The surface covered by the binder in this run was mostly helical, with some loop and strand at its margins, and it mixed aromatic and aliphatic side chains with acidic and hydroxyl groups. It belongs to a bacterial DUF721 domain-containing protein, and the binder was a 118-residue nanobody. Everything said here about structures and binding was computed, not measured.

Target sequence: MPRSPDRFRPIGEILPRVLGPRGLLPQLALVQLQQEWPQLVGPDIAAVARPRRLQQGTLIVGVVSPTWMTELSFAKRTWLERLRARYPTADLREIVFVLGLGLAER

Starting nanobody: QVQLQESGGGLVQPGGSLRLSCIASGRTSSLSFVGWFRQVPGKERTFVSGINLSDGSTYYVNSVKGRFTISRDRAKNTVYLQMNSLKPEDTAVYYCAASQERSLKFYWGQGTQVTVSS

Structure prediction before any mutation:
């Protein structure tokens, strides 16, 4: 079913599709992903794991401890499927966990 | 099947100290991780510090390293967060959370308010 007429979007929702997959689109997709992350994985998981970078189809997710890297390993496939559907312009191919939550902690 | 109870919050001046306690009861033998989280109204809950119960390894967000210390008393089923050199930005409700091995669900306490203000 095509998008309904009452879903005509602000210009911000159109820009990722216009800029192309190699230009600014991966960075814009990362910003959107970071904003939507708690809704995508739930607030509990968002408190211990957060997206940090998106590089060449690899989403780098910071995690608070090695224990949580192990606990989250089986969720990667499900997350990747959801993220590819939600952010197709990011061309996501894999998820990699690293220690540390984000920019303020580098 | 696990209950967590926080205590130790309160009002303190900048530079002051508080020690938070998290007492676990119920089926605690399978717990693998205990963490402290904090939340300011209208914002998401954020990680502060955690401890791996199998090997004792500790983890901290950068903004609290050197000021906060997480520790545990195995005999009392209690995890502590010693908070020193408190700053106004540390003001939040602090929650204790625990998870069991191979689980993505947390057990949460009800929270304890920490307020750092003159």
């Amino acid at each position: 079913m095509p998008r309904s007429p009452d879903r005509f979007r602000p210009i911000g929702e159109i820009l990722p599709r216009v800029l192309g997959p190699r230009g600014l689109l991966p960075q814009l997709a990362l910003v959107q992903l970071q904003q939507e992350w708690p809704q995508l994985v739930g607030p509990d998981i968002a408190a211990v794991a957060r997206p940090r970078r998106l590089q060449q189809g690899t989403l780098i997710v910071g995690v608070v401890s090695p224990t949580w890297m192990t606990e989250l390993s089986f969720a990667k496939r499900t997350w990747l499927e959801r993220l590819r559907a939600r952010y197709p312009t990011a061309d996501l191919r894999e998820i990699v966990f690293v220690l540390g939550l984000g920019l303020a902690e580098r | 099947q696990v209950q967590l109870q926080e205590s130790g919050g309160g009002l303190v001046q900048p530079g002051g100290s508080l020690r938070l306690s998290c007492i676990a009861s119920g089926r605690t033998s399978s717990l693998s991780f205990v963490g402290w989280f904090r939340q300011v109204p209208g914002k998401e809950r954020t990680f502060v510090s955690g401890i791996n119960l199998s090997d004792g390894s500790t983890y901290y967000v950068n903004s609290v390293k050197g000021r906060f210390t997480i520790s545990r008393d195995r005999a009392k089923n209690t995890v502590y967060l010693q908070m020193n050199s408190l700053k106004p930005e540390d003001t939040a409700v602090y929650y204790c959370a625990a998870s069991q091995e191979r689980s993505l669900k947390f057990y949460w306490g009800q929270g304890t308010q920490v307020t750092v203000s003159s």

Residues are numbered sequentially along each chain, not by an antibody scheme. Every substitution was made in the nanobody, on the running best, beginning with a starting design that had no reliably predicted binding mode.

Predicted binding strength for the design combining Ser99 to Arg and Glu101 to Tyr, both in CDR3, was lower than for the start. Both side chains grew larger, but neither design could be placed on the target with confidence, so no contacts explained the drop.

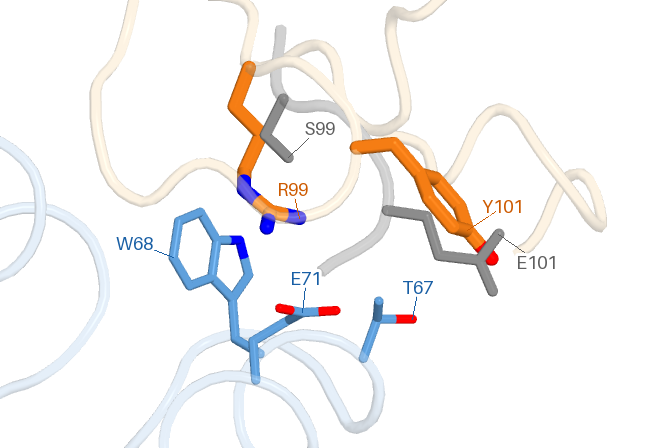
Ser99 to Arg and Glu101 to Tyr near target Thr67, Trp68 and Glu71, with old side chains gray, new ones orange and target residues blue. Throughout, dashed lines are the polar contacts of just the one model drawn; a bond that most other predictions lack is treated as absent in the text.

With Asn52 to Asp and Ser57 to Gly in CDR2, modelled affinity rose. A credible complex appeared, in which Asp52 hydrogen-bonded to target Thr67 while Gly57 made no consistent contact. A carboxylate is a good acceptor for a threonine hydroxyl, though the gain could not be assigned to either substitution alone. Both were carried forward.

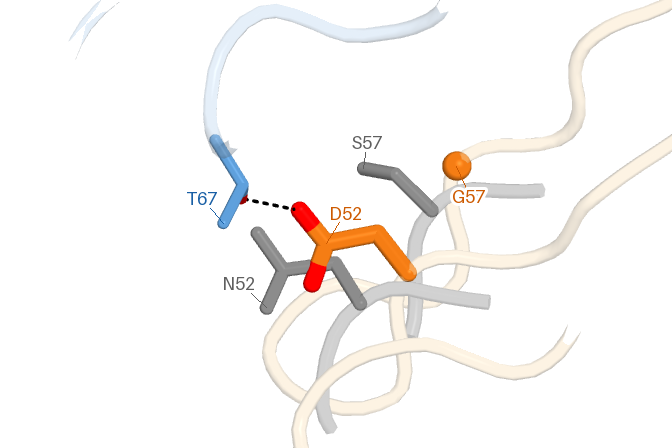
Asn52 to Asp and Ser57 to Gly, shown with target Thr67.

Our calculations indicated that Arg102 to Gly, in CDR3, strongly disfavored complex formation. The arginine had only grazed target Glu71, yet without it the binding mode became uncertain. So slight a contact did not account for the loss; glycine may have made the loop too flexible.

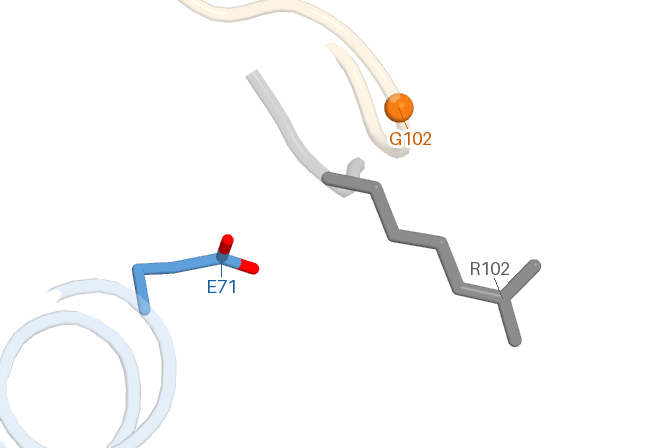
Arg102 to Gly beside target Glu71.

The CDR1 variant Phe33 to Leu was predicted to bind far more weakly than the running best. The ring had rested against target Val64, Ser65 and Trp68, and with leucine no dependable complex remained. Hydrophobicity alone was apparently insufficient where a broad, flat ring had been.

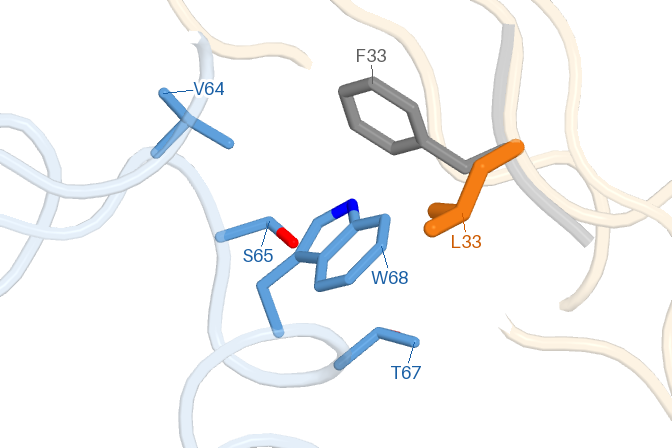
Phe33 to Leu among target Val64, Ser65, Thr67 and Trp68.

When CDR3 was modified by Phe106 to Arg, computed affinity fell steeply. The phenylalanine had packed against target Asp44, Val48 and Trp68, its backbone hydrogen-bonding to Asp44. Arginine might in principle have paired with that aspartate, but the model found no convincing placement, suggesting that nonpolar packing mattered more here.

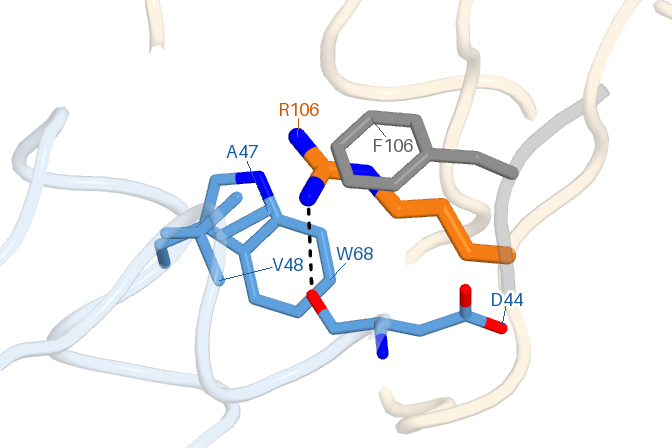
Phe106 to Arg with target Asp44, Ala47, Val48 and Trp68.

In the calculations, Ser99 to Phe weighed heavily against complex formation. The small serine already lay against target Trp68, and the variant had no well-defined position on the target. There was probably too little room for a ring.

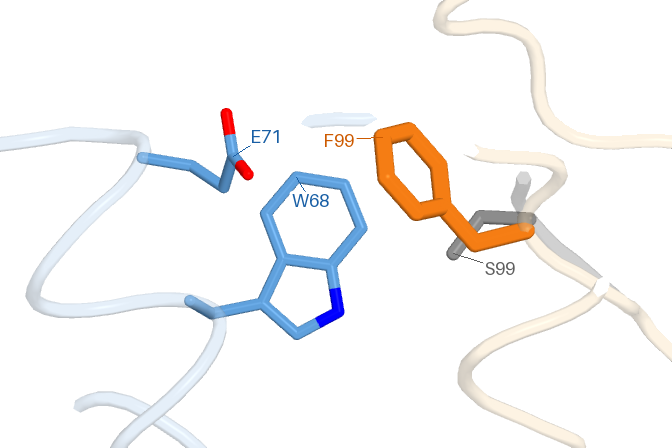
Ser99 to Phe near target Trp68 and Glu71.

Expected binding strength with Tyr59 to Trp in CDR2 and Arg102 to Tyr was far below that of the running best. Tyr59 had lain across target Ser65, Pro66 and Leu99, with Arg102 just reaching Glu71. The pair left the complex unresolved, and either the larger ring at 59 or the replacement of the arginine could have been responsible.

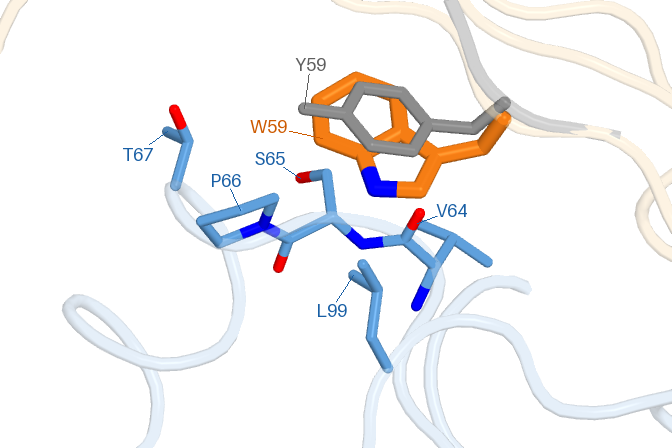
Tyr59 to Trp alongside target Val64, Ser65, Pro66, Thr67 and Leu99.

Ser99 to Phe was then paired with Leu104 to Asn, also in CDR3, and predicted affinity dropped sharply. Ser99 had touched target Trp68 and Leu104 had packed against target Ile45 and Glu71, but the variant could not be placed reliably. An amide seemed a poor partner for isoleucine, yet Phe99 had been very damaging alone, so the effect of Asn104 remained unknown.

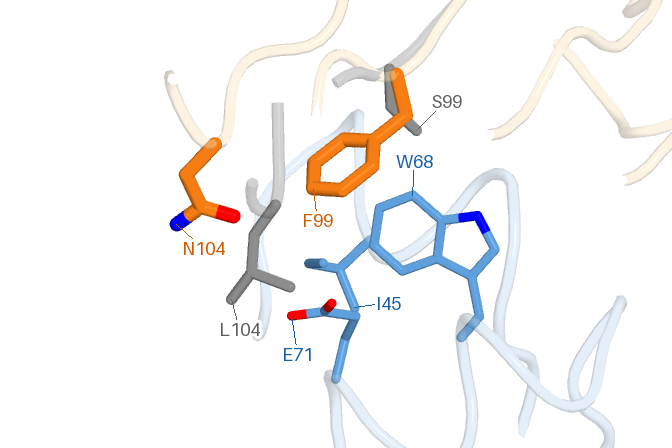
Leu104 to Asn and Ser99 to Phe with target Ile45, Trp68 and Glu71.

The modelling indicated that Ser32 to Asn, in CDR1, favored complex formation. Serine had made no lasting contact, whereas the longer asparagine packed against target Thr67 and hydrogen-bonded to Glu71, a natural acceptor for an amide. The binder's Asp52 also gained a hydrogen bond to target Ser65. This design became the running best.

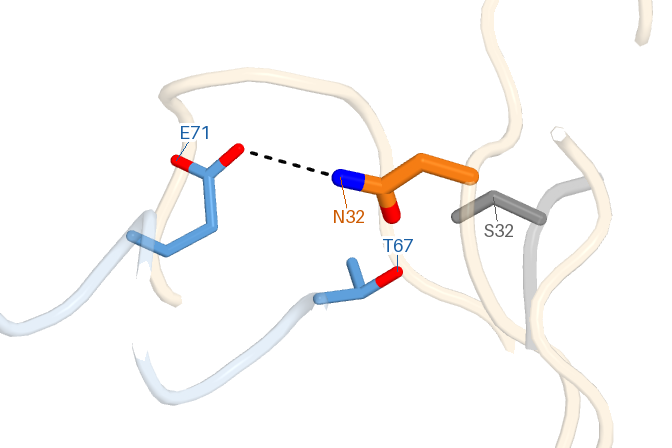
Ser32 to Asn next to target Thr67 and Glu71.

For the Arg102 to Trp variant, computed binding strength was lower than for the running best. By then Arg102 lay against target Phe74 and hydrogen-bonded to Glu71 through its own backbone. Tryptophan kept both interactions and added packing on Thr70 and Glu71, but elsewhere the binder's Asp52 and Val61 lost their packing on target Thr67 and Glu105, respectively. The bulky indole may have shifted the nanobody, trading local contact for the wider fit.

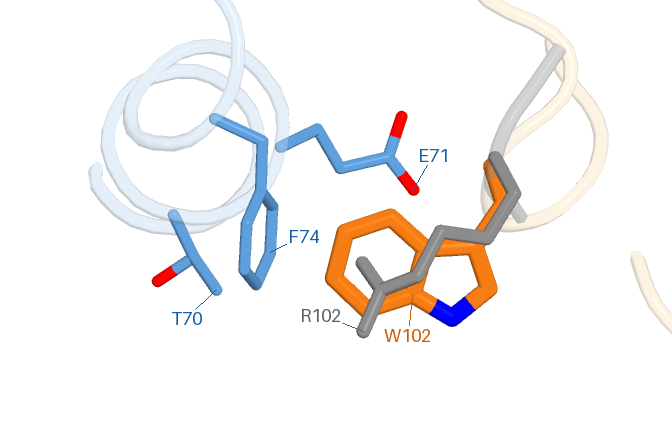
Arg102 to Trp with target Thr70, Glu71 and Phe74.

With Phe33 to Arg and the CDR3 substitution Lys105 to Arg, modelled affinity fell a long way, and no trustworthy complex emerged. Lys105 had merely brushed target Asp44 and Trp68, while Phe33 had packed on Val64, Ser65 and Trp68. Given the leucine result, losing the ring was the likelier cause, although this design did not separate the two.

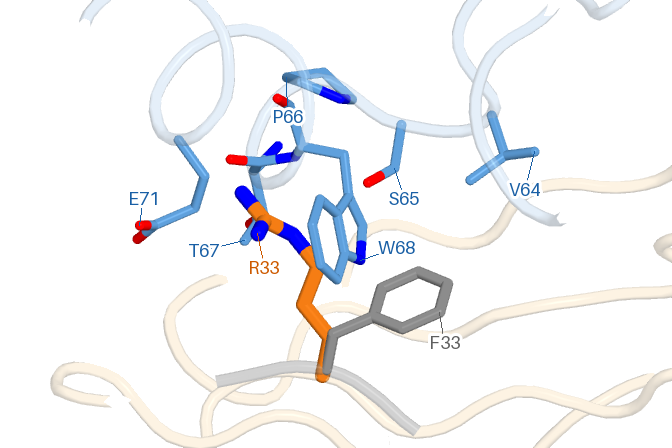
Phe33 to Arg amid target Val64, Ser65, Pro66, Thr67, Trp68 and Glu71.

Our calculations showed Phe106 to Asn strongly disfavoring the complex. The ring's contacts with target Asp44, Val48 and Trp68 gave way to an uncertain binding mode. A short neutral amide had now fared much like a long cation, pointing to a need for nonpolar bulk here.

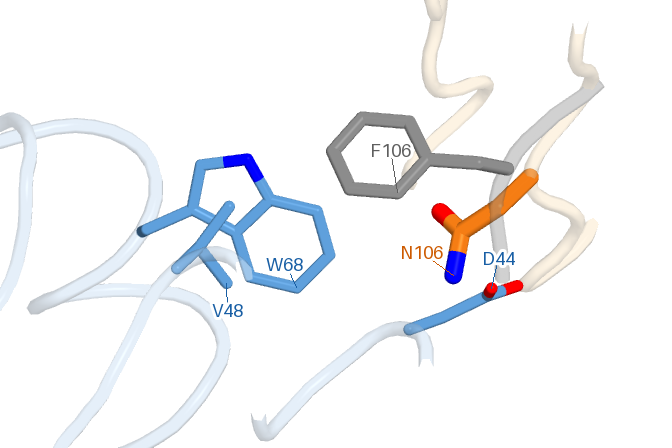
Phe106 to Asn facing target Asp44, Val48 and Trp68.

Predicted binding for Phe33 to Ile together with Arg102 to Tyr was much weaker than for the running best. The pair replaced the ring on target Val64, Ser65 and Trp68 as well as the arginine at Glu71 and Phe74, and the model settled on no clear arrangement. Both positions had proved sensitive individually, so either could have been the cause.

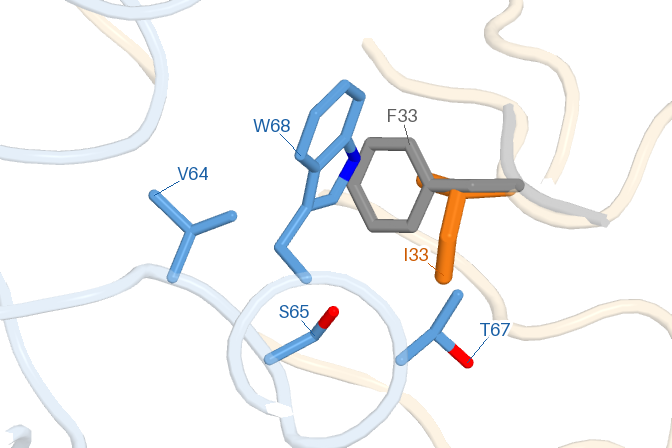
Phe33 to Ile near target Val64, Ser65, Thr67 and Trp68.

On changing Ser99 to Val, expected affinity rose. Valine packed against target Trp68 as serine had, and the binder's Leu104 and Phe106 gained contact with target Leu72 and Ile45, respectively. Asn32 lost its packing on target Thr67, and Phe106 its backbone hydrogen bond to target Asp44. A compact nonpolar group evidently suited a space that phenylalanine seemed to overfill, and Val99 was kept.

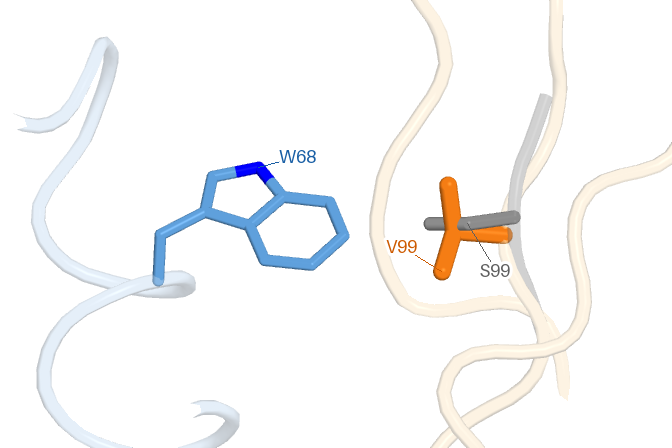
Ser99 to Val against target Trp68.

The calculations indicated that Glu101 to Pro promoted complex formation. Both residues made only glancing contact with target Glu71, so the contacts did not explain the gain. Proline may have stiffened CDR3 or relieved repulsion between the two glutamates. It was carried forward.

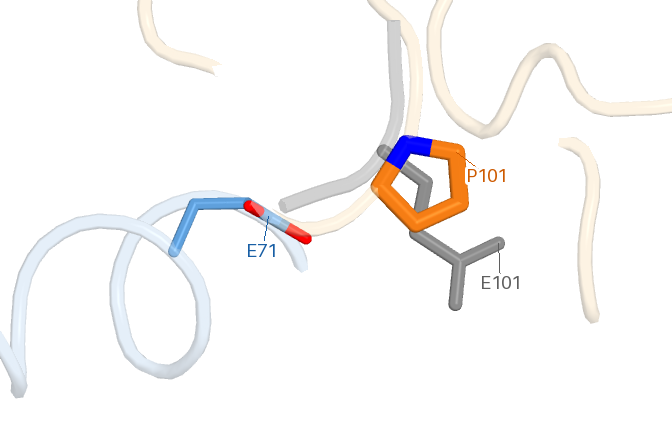
Glu101 to Pro beside target Glu71.

Modelled binding strength for the Asp52 to Leu variant was far lower than for the running best. Aspartate had hydrogen-bonded to target Ser65 and to both the side chain and backbone of Thr67, against which it also packed. Leucine's side chain can form no hydrogen bonds, which probably explained why the complex was no longer confidently predicted.

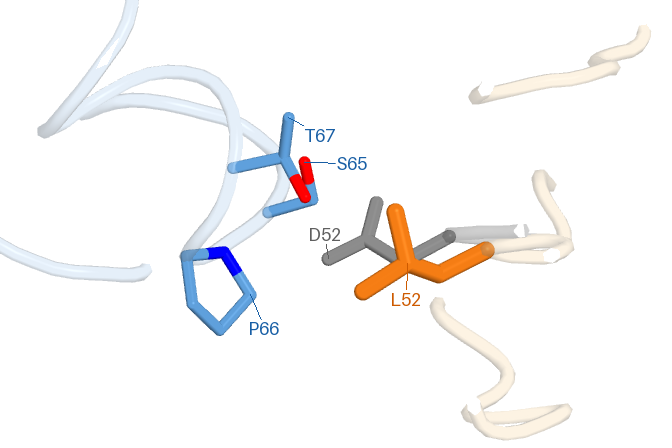
Asp52 to Leu with target Ser65, Pro66 and Thr67.

The best design overall carried Ser32 to Asn, Asn52 to Asp, Ser57 to Gly, Ser99 to Val and Glu101 to Pro. It was predicted to bind far better than the start, through a confidently modelled interface.

Final nanobody: QVQLQESGGGLVQPGGSLRLSCIASGRTSSLNFVGWFRQVPGKERTFVSGIDLSDGGTYYVNSVKGRFTISRDRAKNTVYLQMNSLKPEDTAVYYCAAVQPRSLKFYWGQGTQVTVSS

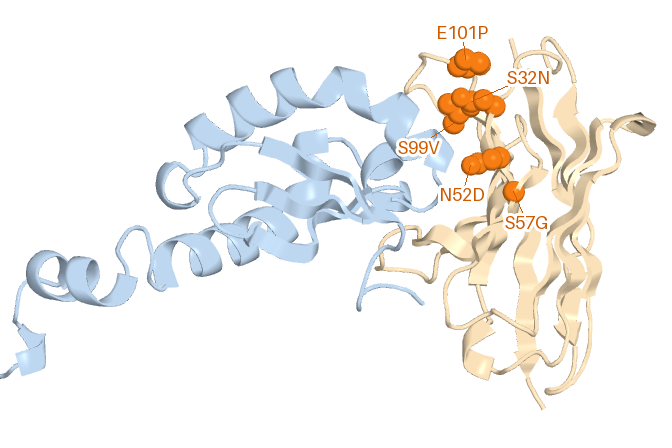
The whole final complex, with the target pale blue, the binder pale orange and side chains that differ from the start as orange spheres.

The binder's framework also took part, though none of its residues was varied. Phe37 lay on target Ala47 and Val48, Phe47 on Val64, and Val61 on Glu105. The binder's Glu44 formed a salt bridge with target Arg50, while Asn62 and Trp108 hydrogen-bonded to target Glu105 and Asp44, respectively.

Above all, the predictions favored nonpolar packing around target Trp68, Val48 and Val64, supplied by phenylalanines at binder positions 33 and 106 and a compact valine at 99. Leu104 and Tyr59 extended that packing, though neither was tested alone. At the polar edge, they favored an aspartate at 52 to accept hydrogen bonds from target Ser65 and Thr67, and an asparagine at 32 to donate one to Glu71. Within CDR3, they preferred proline to glutamate at 101, and arginine to glycine or tryptophan at 102. They argued against giving up either phenylalanine, crowding position 99, or putting a hydrophobic side chain in place of Asp52.